Exploring a nanobody against an OsmC/Ohr family protein

The target is an OsmC/Ohr family protein from candidate bacterial phyla. The site is mostly helical and mixes charged and hydrophobic side chains.

Target sequence: MTKKVEVEWKEDLRFFSKKGEYEIVMNSSKDEEVMKNNFSPMELLLVSLAGCTGMDVISILKKMRQDVKNFKVTVTGERADEHPKIYTRINIHYHFEGSGIEKDKVERAIELSYNKYCSVSAMLKKSSDMSYTYEIKSI

Starting nanobody: QVQLVESGGGLVQPRGSLRLSCAASGFTISNMIMSWYRQAPGKEREMVSTILDDGTPTNYSDSVKGRFTISRDNAKNTVYLHMNSLKPEDTAVYYCNAYAGMFDPWGQGTQVTVSS

Predicted structure:
């Protein structure tokens, strides 16, 4: 099945994509104040990666009966010096909060997403040196 | 066409045993996480047990621990739930689920009824 998205120009370098009642806005500017409140197209790749693997990891941990109360994924990327300045290194950092969360279960869930299930990881691994880290906070 | 079909349910006496089967067609289960869920009348669906892609069972729910065993046979593309020491509270529709990221099909369910 073919998936389709449309991205429309609004003004300057501001673009948007709508799906139902929701929209994603993106921008590009040398003005740091503008970029504090806007995703760039390259940042949306990192958001997509975080979302994709985050969905895997939380789903698998639920199936492993791990009681995760709070969960956040932080993705950082380093870009090449030469144009088109692709990501060359990407780190995925998983933050877990809960009681009784088992380290080996977390590691297995991440490994399954990273190596088998996350399509975005699989695509980005072809062009970037990828790694992951995690932390568990007992509450 | 992707399908999971549960079988092996039925009416059984207390302390009896049943083996449920979940056969997959249209895809292979060898790299997937497989789970059994159940839903009793008027209750929410609950996870009973999960088996990882490498054959490692995860924690069972407290209500079935020690009585139920999940297993997989990748060559037959089938997952099993062996249920022992059945109780009336095990009465439910049992559902099979497969997981591989964005692909997570469900079966239609098989009824297990434990009489008193």
């Amino acid at each position: 099945m073919t998936k389709k998205v449309e991205v429309e120009w609004k003004e300057d370098l501001r673009f948007f994509s709508k799906k139902g009642e929701y929209e994603i806005v993106m921008n590009s500017s040398k003005d740091e104040e503008v970029m504090k409140n806007n995703f760039s197209p390259m940042e949306l790749l990192l958001v997509s990666l975080a979302g994709c693997t985050g969905m895997d990891v939380i789903s698998i941990l639920k199936k492993m009966r791990q009681d995760v109360k709070n969960f956040k994924v932080t993705v950082t990327g380093e870009r090449a010096d030469e144009h088109p300045k692709i990501y060359t290194r990407i780190n995925i950092h998983y933050h877990f909060e809960g009681s009784g969360i088992e380290k080996d279960k977390v590691e297995r869930a991440i490994e399954l997403s990273y190596n088998k299930y996350c399509s975005v990881s699989a695509m980005l691994k072809k062009s970037s040196d990828m790694s992951y880290t995690y932390e568990i906070k007992s509450i | 066409q992707v399908q999971l079909v549960e079988s092996g349910g039925g009416l059984v006496q207390p302390r009896g045993s049943l083996r449920l089967s979940c056969a997959a067609s249209g895809f292979t289960i060898s790299n997937m996480i497989m789970s059994w869920y159940r839903q009793a009348p008027g209750k929410e669906r609950e996870m009973v047990s999960t088996i990882l892609d490498d054959g490692t069972p995860t924690n069972y729910s407290d209500s079935v621990k020690g009585r139920f065993t999940i297993s997989r046979d990748n060559a037959k593309n089938t997952v099993y739930l062996h249920m022992n020491s059945l109780k009336p509270e095990d009465t439910a529709v049992y559902y099979c689920n497969a997981y591989a990221g964005m692909f997570d099909p469900w079966g239609q369910g098989t009824q297990v009824t434990v009489s008193s």

All structures and binding outcomes here are computed rather than measured. Numbering is sequential along each chain, and residues belong to the nanobody unless marked as the target's. Each mutant is built on and compared with the template, the best design so far.

Would swapping isoleucine 33 to tyrosine and aspartate 54 to glutamate disrupt binding?

Result: Yes, predicted binding is severely disrupted, and no reliable complex emerges. In the template, Ile33 in CDR1 rests against target Ile60 and Tyr117, while Asp54 in CDR2 forms a salt bridge with target Arg108. Tyrosine may be too bulky here, but neither swap is tested alone.

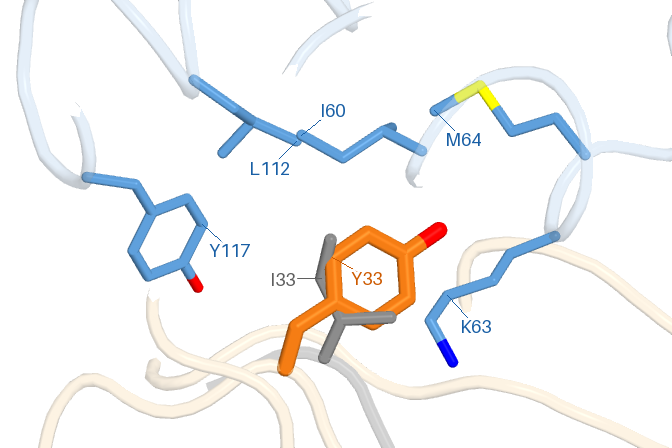
Isoleucine 33 to tyrosine, with the old side chain gray, the new orange, and target residues including Ile60 and Tyr117 blue. Here and below, any dashes link polar atoms that lie close in one sampled model; the text goes by what most predictions agree on, which may be fewer bonds.

Should we expect serine 35 to glycine, aspartate 54 to glutamate and glycine 101 to glutamate to boost binding?

Result: No, expect a steep decline. The mutant cannot be placed with confidence. Ser35 originally grazes target Lys63, and Gly101 in CDR3 grazes target Asp56 and Tyr117. Glu101 might repel that aspartate, or the longer Glu54 might upset the salt bridge.

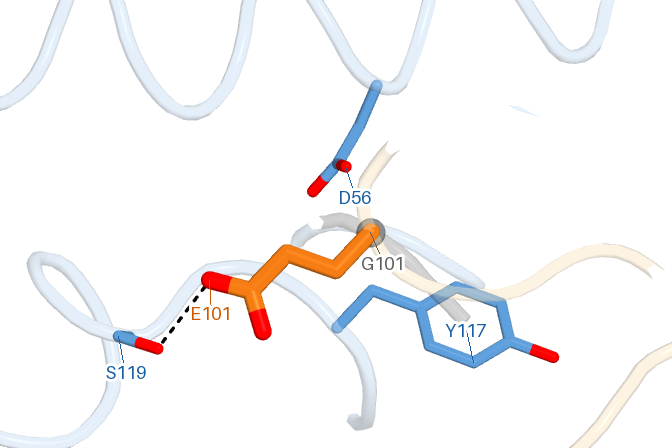
Glycine 101 to glutamate near target Asp56, Tyr117 and Ser119.

Do leucine 52 to proline and glycine 101 to serine give better affinity than the template has?

Result: No, predicted affinity is far poorer, with no dependable binding mode. Leu52 in CDR2 normally lies against target Met64. Proline could distort this backbone, while serine may crowd a spot suited to glycine.

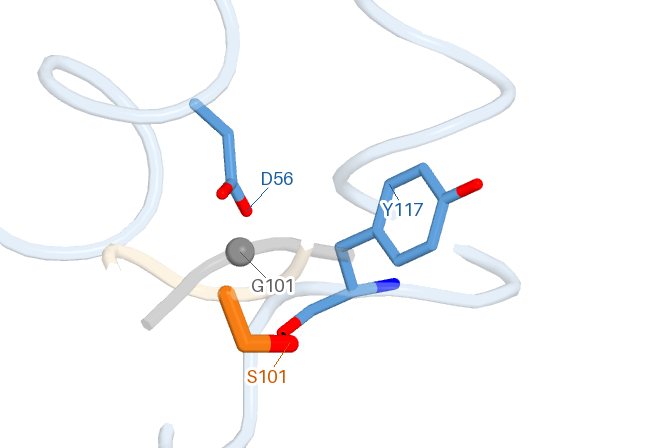
Glycine 101 to serine beside target Asp56 and Tyr117.

After threonine 58 to tyrosine and aspartate 104 to glutamate, does the nanobody attach better?

Result: No, it is predicted to attach about as before, so the template stays. Tyr58 in CDR2 trades a hydrogen bond to the target Lys63 backbone for packing against target Lys105. The longer Glu104 in CDR3 gains a salt bridge to target Lys63, while framework Met47 loses its backbone bond to target Arg65. Gains and losses may cancel.

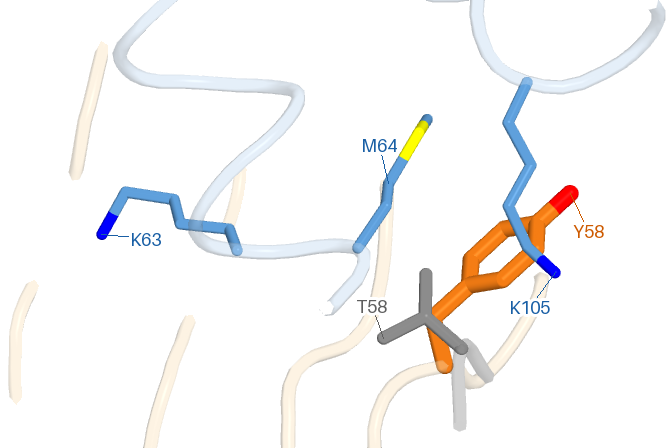
Threonine 58 to tyrosine with target Lys63, Met64 and Lys105.

True or false: asparagine 31 to tyrosine with asparagine 59 to threonine makes a weaker binder.

Result: False, predicted binding strengthens, and this becomes the template. Tyr31 in CDR1 keeps a backbone bond to target Tyr117 and adds packing against target Lys116, whose long carbon chain plausibly suits a ring. Asn59 in CDR2 only leaned on target Arg65; Thr59 also meets target Met64 and hydrogen bonds to the target Lys63 backbone. Either swap could be responsible.

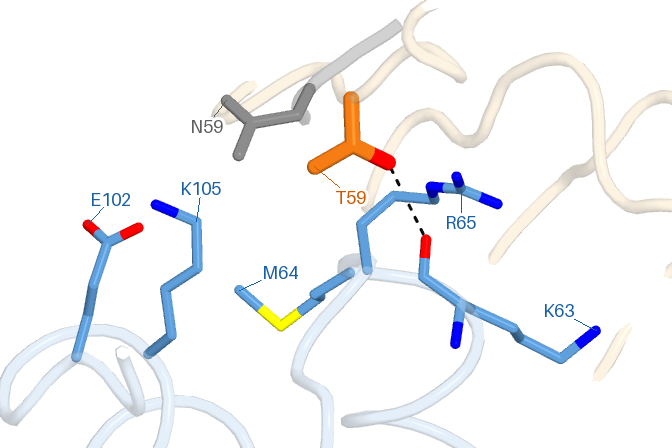
Asparagine 59 to threonine with target Lys63, Met64 and Arg65.

If built, would a mutant with methionine 32 to alanine, alanine 100 to leucine and aspartate 104 to glutamate beat the template?

Result: Most likely yes, by prediction, and all three swaps carry forward. Glu104 pairs with target Lys63, where Asp104 had no lasting contact, and Tyr31 gains a backbone bond to target Lys116. Ala32, like the methionine, only brushes target Tyr117, and Leu100 touches it less than alanine did. Any benefit from those two may be indirect.

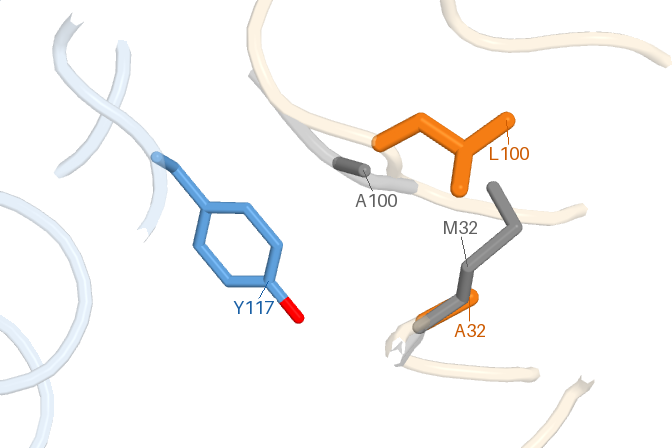
Alanine 100 to leucine and methionine 32 to alanine beside target Tyr117.

Would threonine 58 to tyrosine and threonine 59 to asparagine disrupt binding?

Result: Yes, modelled binding weakens. Tyr58 gains contact with target Met64 and Lys105, and Asn59 with target Arg65. However, Tyr31 loses a hydrogen bond to the target Lys116 backbone and Thr50 leaves target Lys63, which may outweigh those gains.

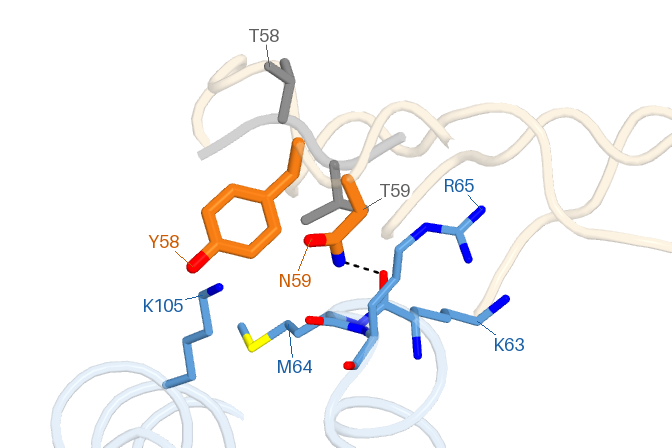
Threonine 58 to tyrosine and threonine 59 to asparagine near target Met64, Arg65 and Lys105.

Should we expect a boost from methionine 34 to alanine and methionine 102 to glycine?

Result: No, expect a decline. Neither position steadily touches the target before or after, so contacts do not explain this. Removing large side chains might loosen the nanobody's core or CDR3.

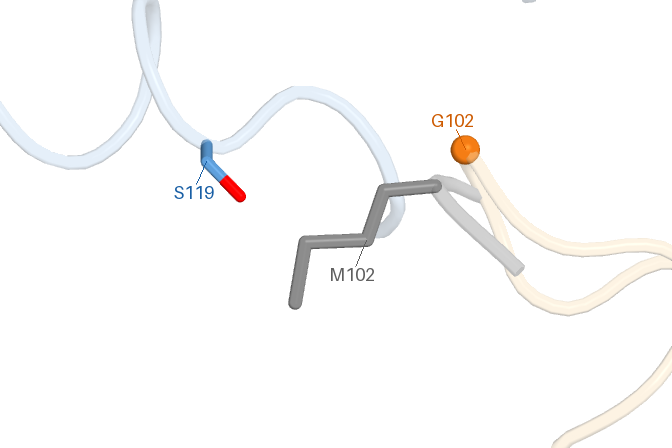
Methionine 102 to glycine with target Ser119.

Do threonine 59 to asparagine and glutamate 104 to aspartate improve on the template's affinity?

Result: No, computed affinity is poorer. The shorter Asp104 still pairs with target Lys63, and Asn59 adds packing against target Arg65. Tyr31 again loses a bond to the target Lys116 backbone, a possible contributor.

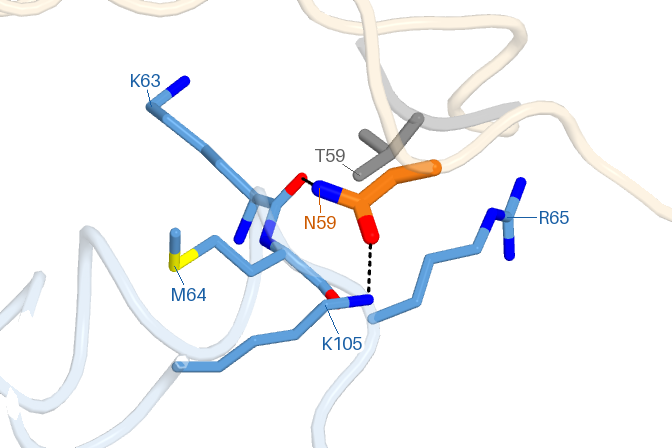
Threonine 59 to asparagine beside target Lys63, Met64 and Arg65.

Does the nanobody attach better after threonine 59 to asparagine and phenylalanine 103 to glycine?

Result: No, it is predicted to attach less well. Position 59 shifts its hydrogen bond from the backbone of target Lys63 to that of target Met64, and the same Tyr31 bond disappears. Neither residue at 103 holds the target, but glycine might make CDR3 too flexible.

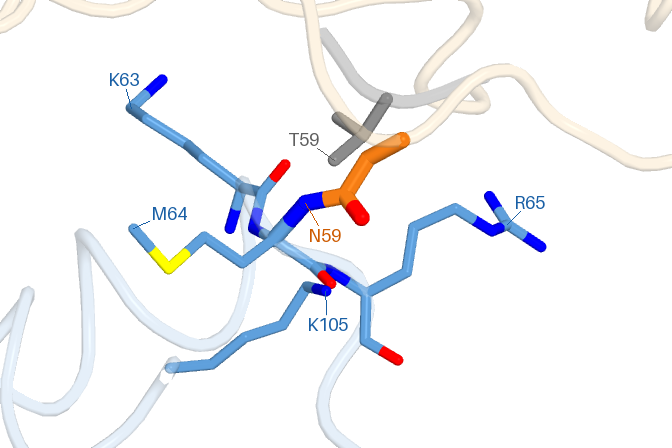
Threonine 59 to asparagine with target Lys63, Met64 and Arg65.

True or false: combining threonine 58 to tyrosine, threonine 59 to asparagine and phenylalanine 103 to glycine weakens binding.

Result: True, predicted binding is weaker. Tyr58 reaches target Met64 and Lys105, but position 59 gives up target Lys63 and Met64 for a backbone bond to target Arg65. That exchange, or a looser CDR3, may be costly.

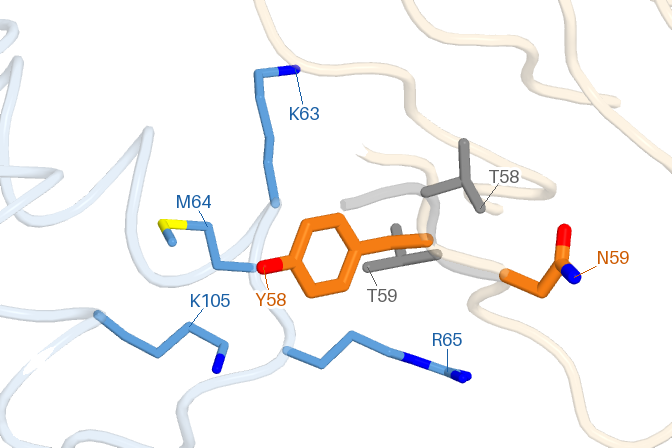
Threonine 58 to tyrosine and threonine 59 to asparagine near target Met64, Arg65 and Lys105, with the old binder overlaid on the new pose.

Would a mutant carrying methionine 34 to alanine and threonine 59 to asparagine beat the template?

Result: Probably not; it is predicted to fall short. Asn59 keeps threonine's contacts and adds hydrogen bonds to target Arg65 and Lys105, so its contacts do not explain the drop. Both mutants containing Ala34 decline, suggesting that Met34 supports the fold.

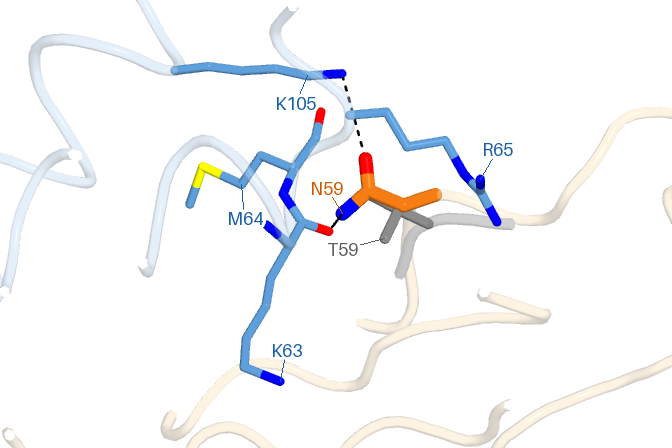
Threonine 59 to asparagine among target Lys63, Met64, Arg65 and Lys105.

Would tyrosine 31 to isoleucine and leucine 52 to tyrosine disrupt binding?

Result: Yes, predicted binding falls sharply. Ile31 keeps the backbone bond to target Tyr117 but loses its packing there and every contact with target Lys116. Tyr52 retains target Met64 but loses target Arg108, and Thr59 loses its bond to target Lys63. Either new shape may fit poorly.

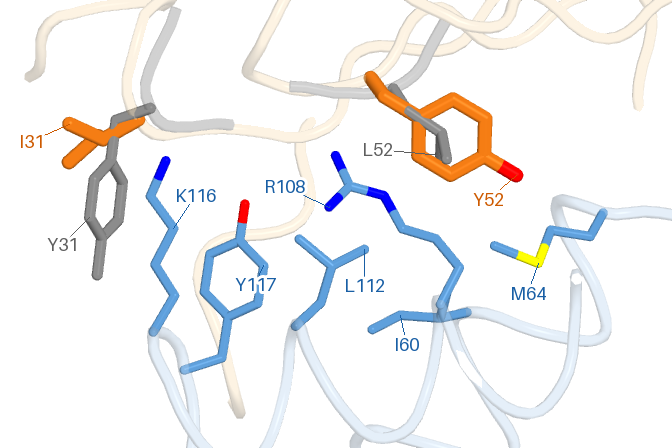
Tyrosine 31 to isoleucine and leucine 52 to tyrosine with target Met64, Arg108, Lys116 and Tyr117.

Should we expect serine 30 to threonine and proline 57 to leucine to boost binding?

Result: No, expect little change, and the template stays. Both original residues only skim the target. Thr30 gains a backbone bond to target Lys116, and Leu57 settles against target Met64 and Lys105, but these additions seem to count for little.

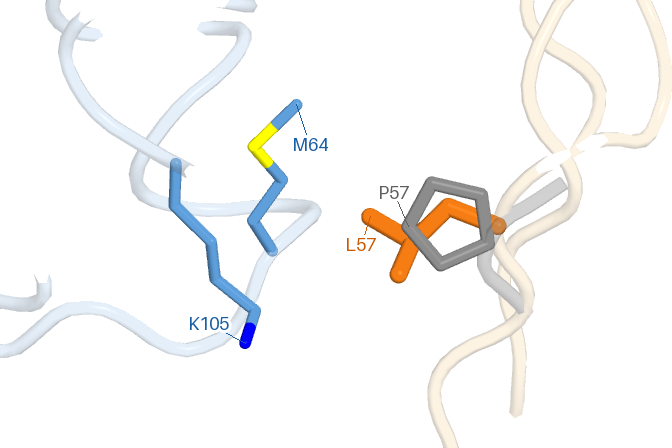
Proline 57 to leucine beside target Met64 and Lys105.

Do serine 30 to arginine and asparagine 97 to serine give better affinity?

Result: No, predicted affinity is poorer. Ser97 in CDR3 appears too short to keep asparagine's hydrogen bond to target Lys63. Arg30 still only skims target Lys116, bringing like charges near each other, and neighboring Tyr31 loses its hydrogen bonds to that lysine.

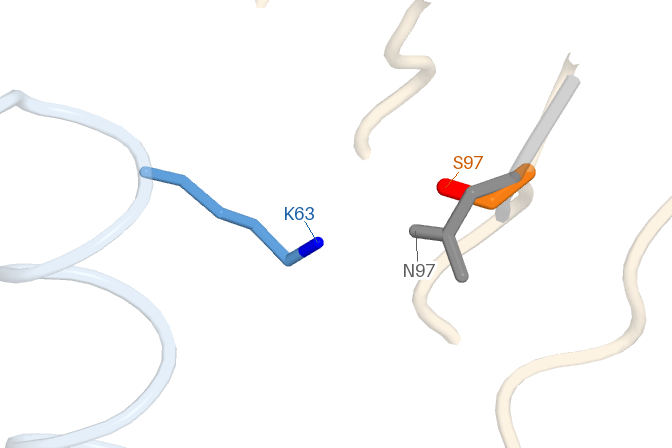
Asparagine 97 to serine beside target Lys63.

After proline 57 to serine and threonine 59 to asparagine, does the nanobody attach better?

Result: Yes, it is predicted to attach better and becomes the template. Ser57 makes no lasting contact. Asn59 keeps the bond to target Lys63 and trades packing against target Met64 for packing and hydrogen bonding with target Arg65, which also gains backbone bonds from Met47 and Val48. Earlier mutants restoring Asn59 declined, so removing proline may let CDR2 accommodate it, although Ser57 is never tested alone.

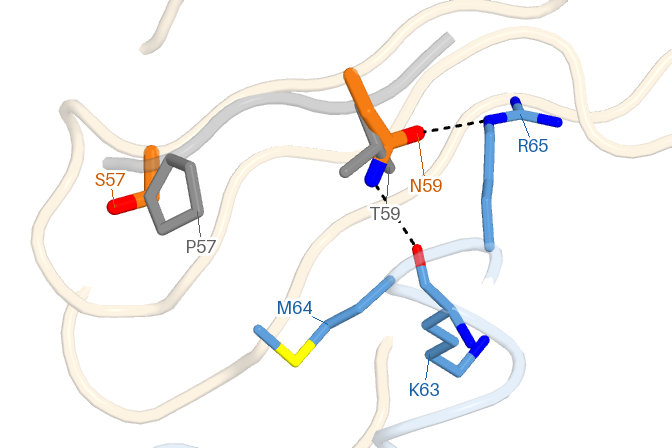
Proline 57 to serine and threonine 59 to asparagine with target Lys63, Met64 and Arg65.

True or false: leucine 52 to threonine, tyrosine 99 to alanine and methionine 102 to leucine together weaken binding.

Result: True, predicted binding is far weaker, with no trustworthy complex. In the template, Tyr99 in CDR3 hydrogen bonds to target Asp56 and covers target Ser59, Ile60, Lys63 and Tyr117. Alanine probably cannot fill that space. The other swaps may also matter, since Leu52 meets target Met64 and Met102 now meets target Met55.

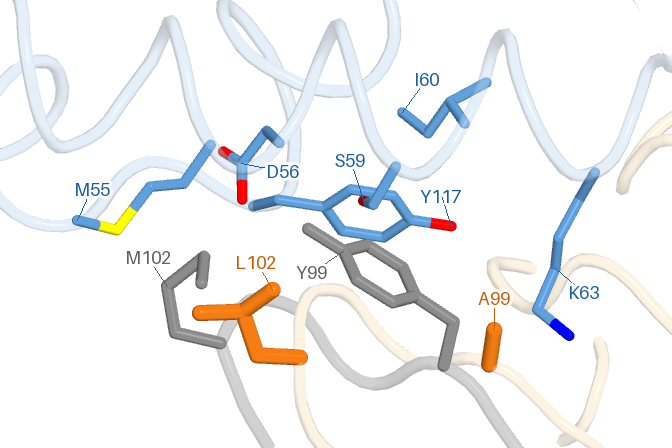
Tyrosine 99 to alanine and methionine 102 to leucine with target Met55, Asp56, Ile60 and Tyr117.

The best design carries Tyr31, Ala32, Ser57, Leu100 and Glu104, with position 59 back to asparagine. Its complex is confidently modelled, and it is predicted to bind far better than the start.

Final sequence: QVQLVESGGGLVQPRGSLRLSCAASGFTISYAIMSWYRQAPGKEREMVSTILDDGTSTNYSDSVKGRFTISRDNAKNTVYLHMNSLKPEDTAVYYCNAYLGMFEPWGQGTQVTVSS

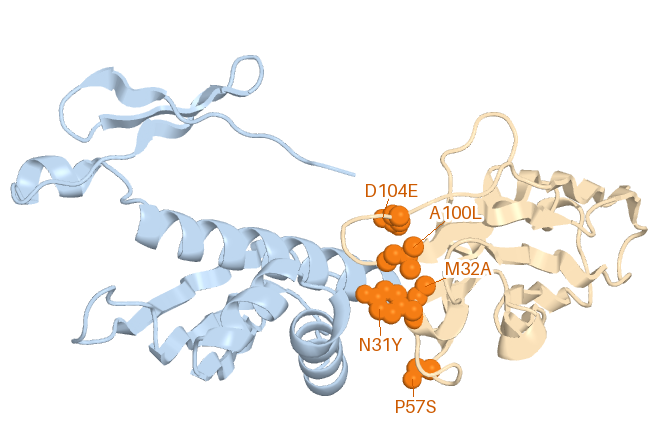
The final complex, with the target pale blue, the nanobody pale orange and side chains differing from the start as orange spheres.

The predictions favor aromatic side chains at two positions: Tyr31 against target Lys116 and Tyr117, and Tyr99 across the patch around target Ile60. Hydrophobic Ile33, Leu52 and Met102 meet target Ile60, Met64 and Met55, respectively. The target's positive charges take acidic and polar partners: Asp53 and Asp54 for target Arg108, Asp53 for target Lys116, and Tyr37, Asn97 and Glu104 for target Lys63. Target Arg65 is held by the backbones of Met47 and Val48 and by Asn59, which is favored over threonine only alongside Ser57.

Because swaps came in groups, the cautions are tentative. The predictions favor avoiding extra bulk at 33 and 101, a longer acid at 54, a shorter side chain at 97, and replacement of Leu52, Tyr31 or Tyr99. They also favor keeping Met34 and Phe103, even though neither steadily touches the target.